# Reshaping a minibinder against phosphoglycolate phosphatase

We start with a helical minibinder of 91 residues, resting against the loops and helices of a phosphoglycolate phosphatase from Gammaproteobacteria. All the structures and binding effects we discuss are computed, and none is measured.

Here is the target: MRLKAVLFDLDGTLLDTAPDFIAVTQAMRAARGLPPADEDAVRAVVSDGARAMVATAFAIDPDSDAFEPLRQDFLERYLDHCAVYSRPYAGIEELLASLEQARLHWGVVTNKPVRFAEPLMRALNLHERSAVLICPDHVARSKPDPEPLHLACTQLNIEPSEVLYVGDHVRDIEAGRAAGMRTCAVRYGYIHPEDNPGNWGADVVIDQPLDLRRVLEQALCGC

And here is the starting binder: MFEGMTLKEAFEALRAEYAGASDLVDEVFDFFDELMELGDDEITDDDLRRIRYLYFSLDDQTPFYYLYKIFKDKDPDSVLGRQLEQVQYSW

Computed backbone of the complex, before any changes:
């Protein structure tokens, strides 16, 4: 089947977003007179979202009443901070240019809410180049449910079998497989130390963004 | 917080507390009022998508936190209860 699009997760796949999350959590702790959070611990849970990052940064039960004000403070601070330090991973800009030169669509399917994802994409001059941006706001069910990937296909007027989905978490591979897509796991993202992308069932695993060119050559040739 | 109340009673108390806070918050409570009259099999994917849209559109999601808490206590296995839990733990 001929490949027509490459869809990406955002955090940990296209963009290294952890520096902004870490800066926000450290500012929150400093405001409360607390010593700095363990930055490696926060980085390890970026793919699990704001709730996990706040719970980790404050060592607090996310079901406690004390948690919710911390999560709201985090989201408020992040809204004004989402694009200060975040940048594409090394090789992503060259990769995206290669996709565009090959006349392949590329786009984003993320569990990151649109109010953070869209300004971040615009600040990095990626929004207008992305053929689609699907966020949890747009669907009844987030990844690992295939709904967001099916919505992307509908907006692009393509079949799931014509898509490669690329992500840094097992839920991305589960969503892509459930959608009927080819899947690529990346090792360079936000992966728990005890996890192994080789075990997620992806069609291919890559170590750096530019390795995707080899995957694309194989997919375009039908190899 | 809403100890001893039915789900409907707790919902109305919460709605009264937040009445007029913003147009979007009023829309949240109006929409849930409609949905609570439906059986689980009558709640559509479009309804669930609108819940998520409303949640992520709020500047202050505290009304949703308390909606989640009353459903978790009183009707956790309903379609609405499960959607509120998913939304609460999504970001």
């Amino acid at each position: 089947m001929r490949l027509k699009a490459v869809l990406f997760d955002l955090d940990g796949t296209l963009l290294d977003t952890a520096p902004d999350f870490i800066a926000v959590t450290q500012a929150m702790r400093a405001a409360r007179g607390l010593p700095p959070a363990d930055e490696d611990a926060v980085r390890a849970v970026v793919s699990d979202g704001a709730r996990a990052m706040v719970a980790t940064a404050f060592a607090i039960d996310p079901d406690s009443d004390a948690f919710e004000p911390l999560r709201q403070d985090f989201l408020e601070r992040y809204l004004d901070h989402c694009a200060v330090y975040s940048r594409p991973y090394a090789g992503i800009e060259e990769l995206l240019a290669s996709l565009e030169q090959a006349r392949l669509h590329w786009g984003v399917v993320t569990n990151k809410p649109v109010r953070f994802a869209e300004p971040l994409m615009r600040a990095l001059n990626l929004h207008e180049r992305s053929a689609v941006l699907i966020c949890p706001d747009h669907v009844a069910r987030s990844k690992p449910d295939p709904e967001p990937l099916h919505l992307a296909c509908t907006q692009l007027n393509i079949e799931p079998s014509e898509v490669l989905y690329v992500g840094d978490h097992v839920r991305d591979i589960e969503a892509g497989r459930a959608a009927g897509m080819r899947t690529c796991a990346v090792r360079y993202g936000y992966i728990h130390p005890e996890d192994n992308p080789g075990n997620w069932g992806a069609d291919v695993v890559i170590d750096q963004p530019l390795d995707l060119r080899r995957v694309l050559e194989q997919a375009l040739c039908g190899c | 917080m809403f100890e001893g109340m039915t789900l409907k009673e707790a919902f109305e108390a919460l709605r009264a507390e937040y009445a007029g806070a913003s147009d979007l918050v009023d829309e949240v409570f109006d929409f849930f009022d409609e949905l609570m009259e439906l059986g689980d099999d009558e709640i559509t994917d479009d309804d669930l998508r609108r819940i998520r849209y409303l949640y992520f559109s709020l500047d202050d999601q505290t009304p949703f936190y308390y909606l989640y808490k009353i459903f978790k206590d009183k009707d956790p296995d309903s379609v609405l209860g499960r959607q509120l839990e998913q939304v609460q733990y999504s970001w």

The binder's third helix lies along the target stretch from P136 to S142, with binder D45 and R49 forming salt bridges to target R141 and E147, respectively. In the loop that follows, binder Q61 hydrogen-bonds to target R71 and Q72. The fourth helix faces the target's acidic D63, D65 and E68, and the fifth reaches target A140 and R51. At the binder's very end, W91 nestles among target residues including F21, L75, P113 and F116.

## F56→E and Y89→K

We begin with F56→E in the third helix and Y89→K in the fifth, a pair predicted to be harmless but no help. Binder F56 lies against target P113, P136 and D137; glutamate lets go of P136 and brings a negative charge near D137. The lysine drops tyrosine's hydrogen bond to target D63 and sits by the positive target R51. New contacts from binder Q86 may offset these like charges. We keep the starting design.

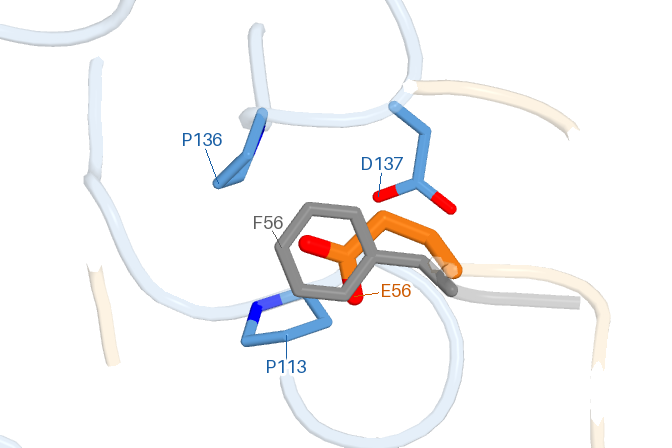
F56→E beside target P113, P136 and D137, with the old side chain gray, the new one orange and target residues blue. Each close-up shows one of several predicted models, with close polar atoms joined by dashes; a bond that most other predictions lack is treated as absent in the text.

## Y68→L and Y89→L

With Y68→L and Y89→L, the variant is about as likely to bind as the start, by the model. Binder Y68, in the fourth helix, only grazes target D63, so leucine has little to lose. Binder position 89 trades target R51 and D63 for a backbone hydrogen bond to target N111, while binder S90 gains contacts nearby. The exchange seems even, and we carry neither substitution forward.

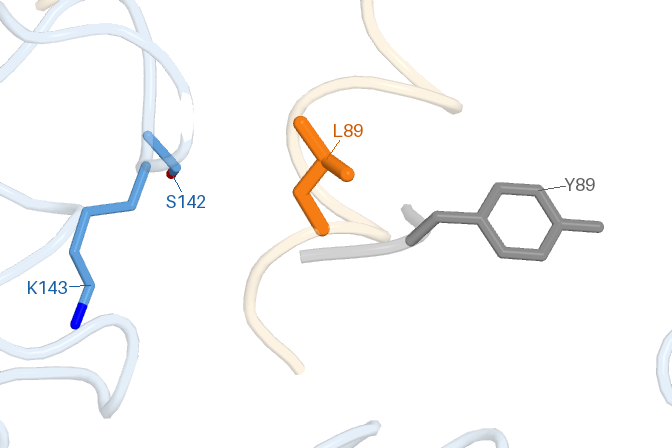
Y89→L near target S142 and K143, with the old binder laid onto the new pose.

## D45→F and Q83→L

Now take D45→F and Q83→L, which together are predicted to be very harmful. Phenylalanine still touches target R141 but cannot pair with its charge as aspartate does. In the fifth helix, leucine cannot replace glutamine's hydrogen bond to the backbone of target A140. Either polar loss could contribute, and the start stays in place.

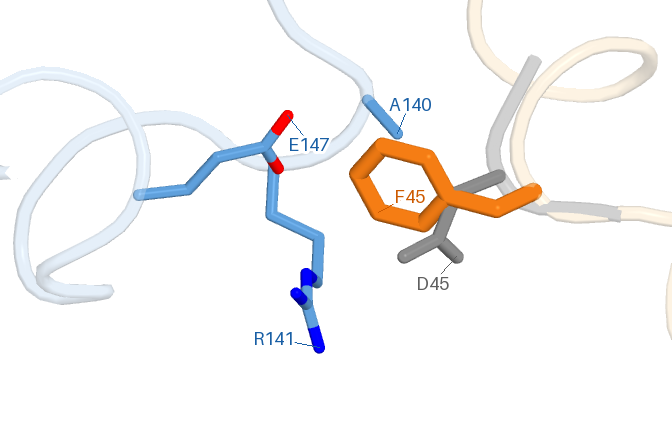
D45→F with target A140, R141 and E147.

## R52→A and F56→H

The variant carrying R52→A and F56→H, both in the third helix, is superior by the score. Binder R52 hydrogen-bonds to target S142 and the backbone of P136 and V139, whereas alanine hardly reaches that surface. Histidine keeps phenylalanine's contacts with target P113, P136 and D137. Meanwhile, binder Q86 gains hydrogen bonds to target A140 and S142.

Perhaps removing the long arginine lets this target loop settle against the fifth helix, or perhaps a more polar ring suits the acidic D137. We cannot divide the credit. Both substitutions go into the best design so far.

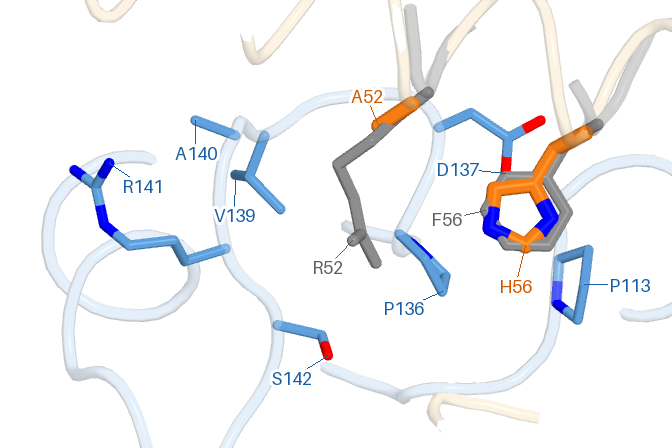
R52→A and F56→H with target P113, P136, D137 and V139 through S142.

## D45→E and K72→Q

On that background, D45→E and K72→Q leave the score about level. The longer glutamate preserves the salt bridge to target R141, though it approaches the like-charged target E147. In the fourth helix, glutamine gives up lysine's salt bridge to target D63, which suggests that this pairing is dispensable. Neither change is kept.

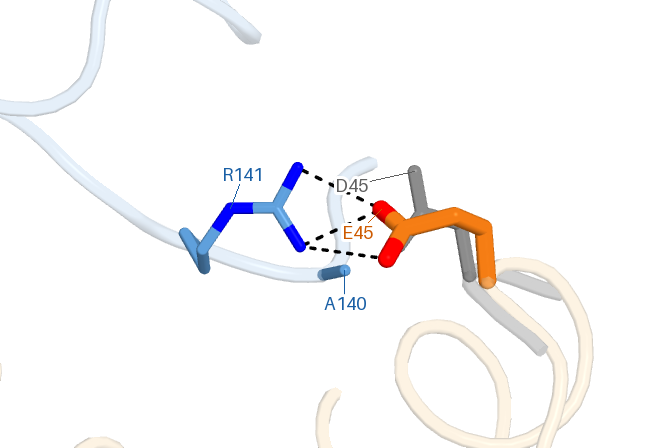
D45→E next to target A140 and R141.

## K69→Y and Q86→F

K69→Y with Q86→F makes the design less likely to bind, by the model. Binder K69, in the fourth helix, pairs with target D65 and hydrogen-bonds to the backbone of target D63; tyrosine merely brushes D63. Phenylalanine rests on target R141 and S142 but lacks glutamine's hydrogen bonds to that loop. Both sites plausibly favor flexible polar side chains, and we retain the lysine and glutamine.

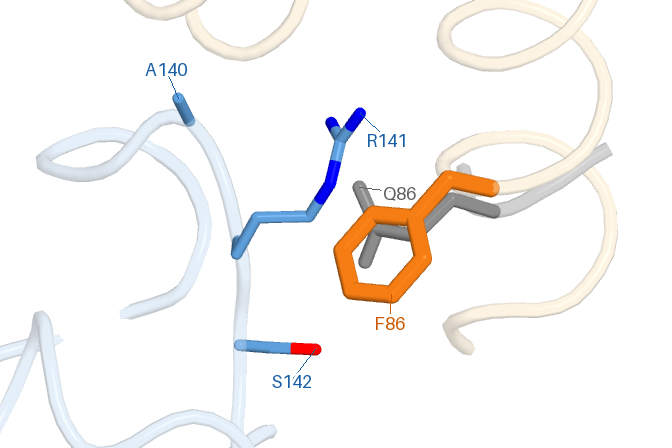
Q86→F beside target A140, R141 and S142.

## A52→F and L58→E

Next come A52→F and L58→E, and this variant is far inferior by the score. Phenylalanine presses on target P136 and A140, where alanine leaves room, and binder Q88 and Y89 lose hydrogen bonds. In the binder's loop, position 58 keeps its backbone bond to target R115. Bulk at binder position 52 may disturb the fifth helix, although the new charge could also cost something. We discard the pair.

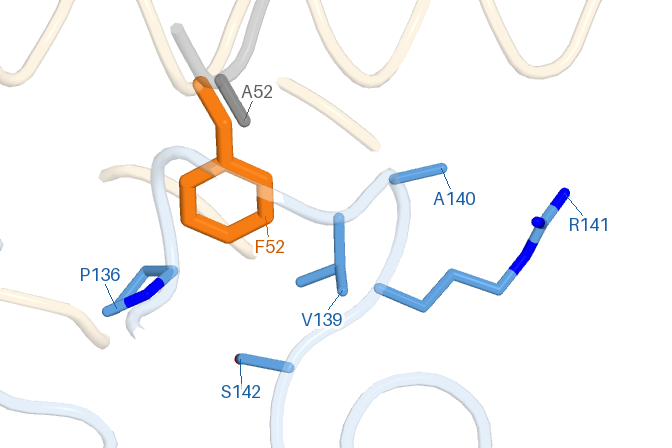
A52→F with target P136 and V139 through S142.

## L48→I and Y65→L

Together, L48→I and Y65→L are predicted to be harmful. In the third helix, isoleucine touches target A140 just as leucine does. In the fourth, the new leucine stays against target E68 but loses tyrosine's hydrogen bonds to target S64 and D65. Binder Q61 also loses its bonds to target Q72. These polar losses offer one explanation, without clearing the isoleucine, and neither substitution stays.

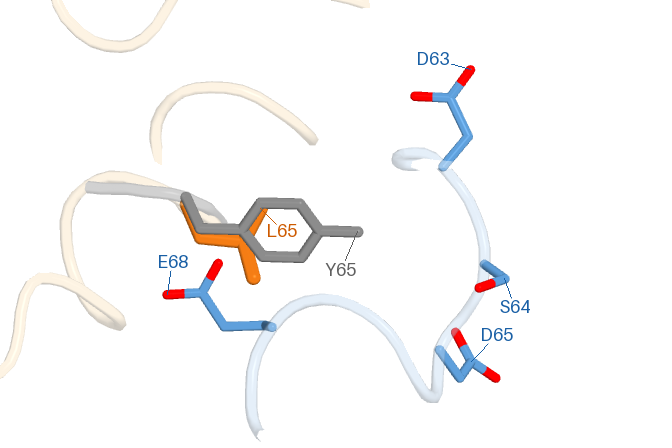
Y65→L among target D63, S64, D65 and E68.

## P63→F and Q88→M

P63→F and Q88→M give a variant that is neither superior nor inferior by the score. Binder position 63, in the fourth helix, makes no lasting target contact either way. Binder position 88, in the fifth, bonds to target R51 through its backbone, which methionine can do too. Notice that the salt bridge from binder R49 to target E147 disappears without evident cost. The best design so far stands.

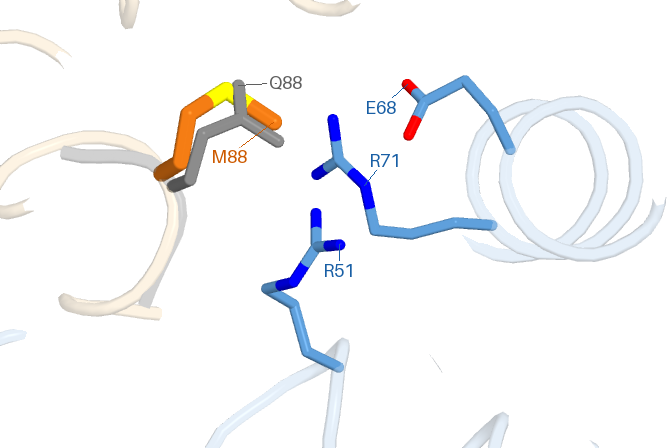
Q88→M near target R51, E68 and R71.

## D45→E and L48→F

Pairing D45→E with L48→F is predicted to be harmless, with no gain to carry forward. Glutamate again holds target R141 while nearing target E147, and phenylalanine takes over leucine's contact with target A140. Binder position 48 apparently has room for a larger hydrophobic group, though the ring finds no new partner.

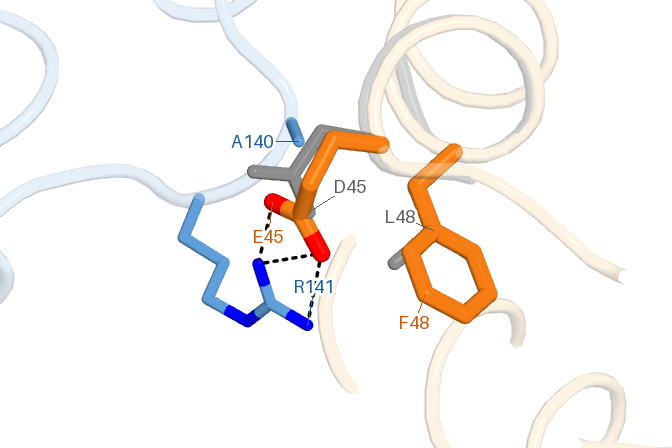
D45→E and L48→F alongside target A140 and R141.

## D45→M and S90→D

After D45→M and S90→D, the design is about equally likely to bind, by the model. Methionine replaces the salt bridge to target R141 with simple packing. In the fifth helix, where serine only skims the target, aspartate pairs with target R171 and hydrogen-bonds to target N111, while its backbone bonds to target A50 and R51. Gains may cancel losses, or neither may matter much. We move on without them.

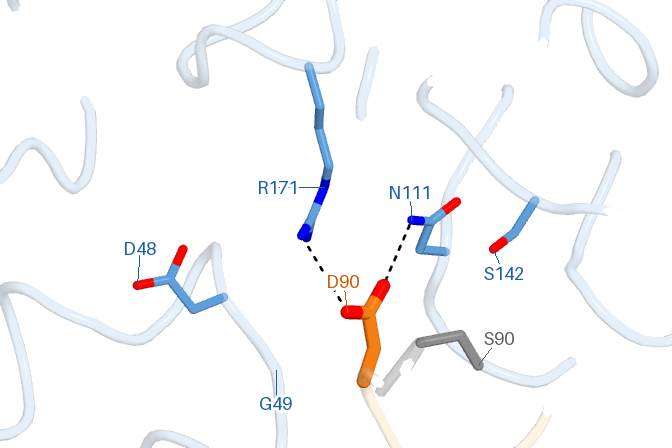
S90→D with target D48, G49, N111, S142 and R171.

## A52→L and Q61→M

Consider A52→L and Q61→M: this variant is much less likely to bind, by the model. Leucine puts bulk back against target A140. Methionine keeps the backbone bond to target Q72 and touches target L75, but sacrifices glutamine's side-chain hydrogen bonds to target R71 and Q72. The result fits a preference for a small residue at binder position 52, though the lost bonds could equally explain it. Both substitutions are dropped.

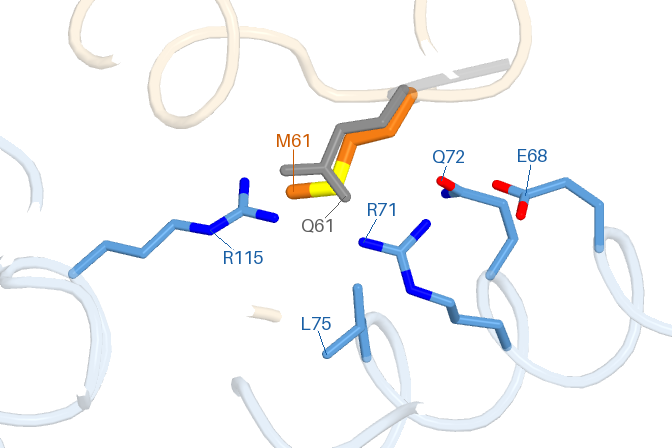
Q61→M among target E68, R71, Q72, L75 and R115.

## D59→E and Y89→T

Together, D59→E and Y89→T are predicted to be helpful. In the binder's loop, either acid at position 59 only grazes target Q72 and R115. Threonine keeps tyrosine's packing against target R51 but gives up its hydrogen bond to target D63. Next door, binder Q88 swaps its backbone bond to target R51 for a hydrogen bond to target E68.

A smaller side chain may let the fifth helix sit more comfortably, but the contacts do not clearly explain the gain. This variant becomes the best design so far.

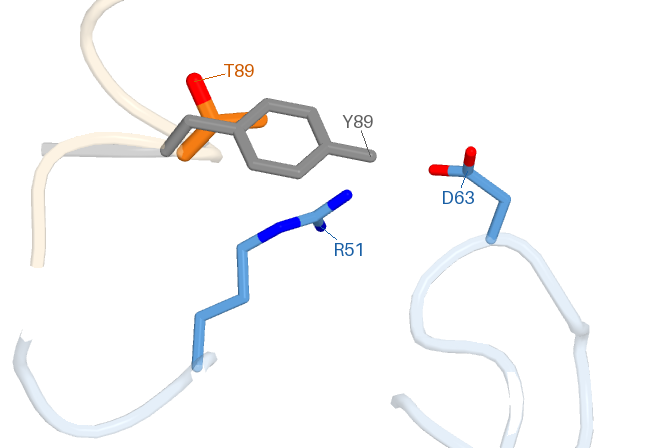
Y89→T beside target R51 and D63.

## L48→I and D60→K

Adding L48→I and D60→K yields a variant far inferior by the score. Isoleucine maintains the contact with target A140. In the binder's loop, aspartate scarcely meets target Q72, and lysine adds only a faint touch on target E76. These local contacts explain little, so the cost may be indirect: binder Q61, Q83 and Q86 all lose hydrogen bonds. We leave this pair behind.

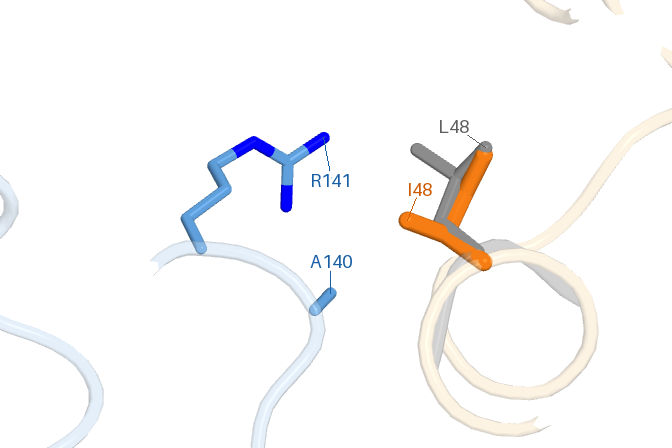
L48→I next to target A140 and R141.

## D45→W and W91→S

With D45→W and W91→S, binding is less likely, by the model. The new tryptophan loses the salt bridge to target R141 but spreads over target A140, R141 and E147, hydrogen-bonding to the last. At the binder's tip, serine makes backbone bonds to target A50 and R51, yet cannot fill the space among target F21, L75, P113 and F116. Emptying that largely hydrophobic pocket is a plausible cause, although it is not tested alone. Neither change is adopted.

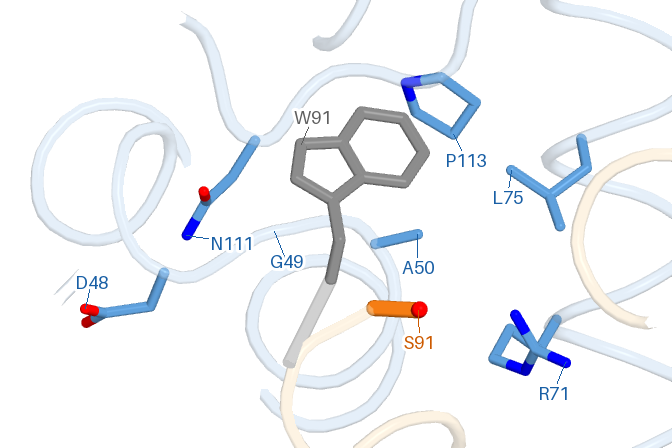
W91→S with target D48, G49, A50, R71, L75, N111 and P113.

## R49→Y and Q83→T

The combination of R49→Y and Q83→T is predicted to be strongly harmful. Tyrosine preserves arginine's packing along target H138, V139 and A140, but not its salt bridge to target E147. The shorter threonine loses glutamine's bond to the backbone of target A140, and binder Q86 loses its bonds to the same loop. Since that salt bridge vanishes harmlessly in an earlier variant, the lost hydrogen bonds look the likelier cause. We keep neither substitution.

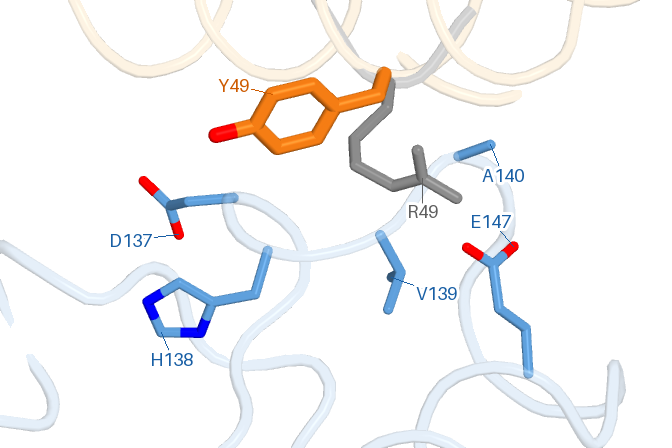
R49→Y with target D137 through A140 and E147.

## The design with R52→A, F56→H, D59→E and Y89→T

The best design overall carries R52→A, F56→H, D59→E and Y89→T. By the model, it is far more likely to bind than the start, and its interface is predicted with confidence.

Here is its sequence: MFEGMTLKEAFEALRAEYAGASDLVDEVFDFFDELMELGDDEITDDDLRRIAYLYHSLEDQTPFYYLYKIFKDKDPDSVLGRQLEQVQTSW

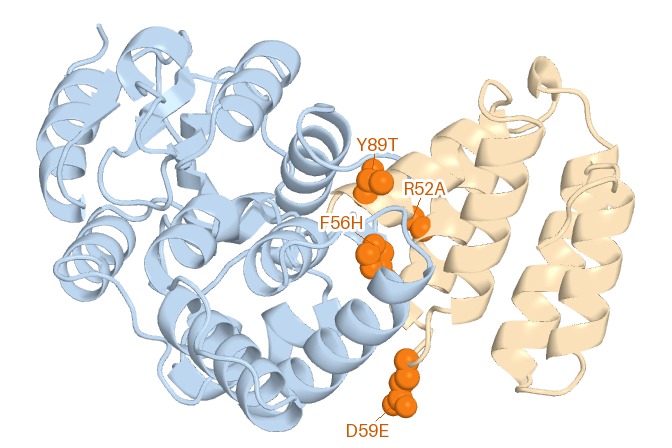
The whole final complex, with the target pale blue, the binder pale orange and the side chains that differ from the start as orange spheres.

So what does this target want from a binder? Our substitutions come in pairs, so each preference is an inference. Along the target loop around A140, the predictions favor glutamines at binder positions 83 and 86 to supply hydrogen bonds, and a small residue at 52. Binder L48, R49 and H56 provide the neighboring packing.

Elsewhere on the binder, they favor a large aromatic at 91 for the hydrophobic pocket, glutamine at 61 for target R71 and Q72, and tyrosine at 65 and lysine at 69 facing the target's acidic patch. Threonine at 89 is favored in company with glutamate at 59. The salt bridges from binder positions 45 and 72 appear more negotiable.

The predictions argue against bulk at binder position 52, and call for caution with isoleucine at 48 or lysine at 60. Above all, they disfavor trading the hydrogen-bonding side chains at binder positions 61, 83 and 86 for hydrophobic ones.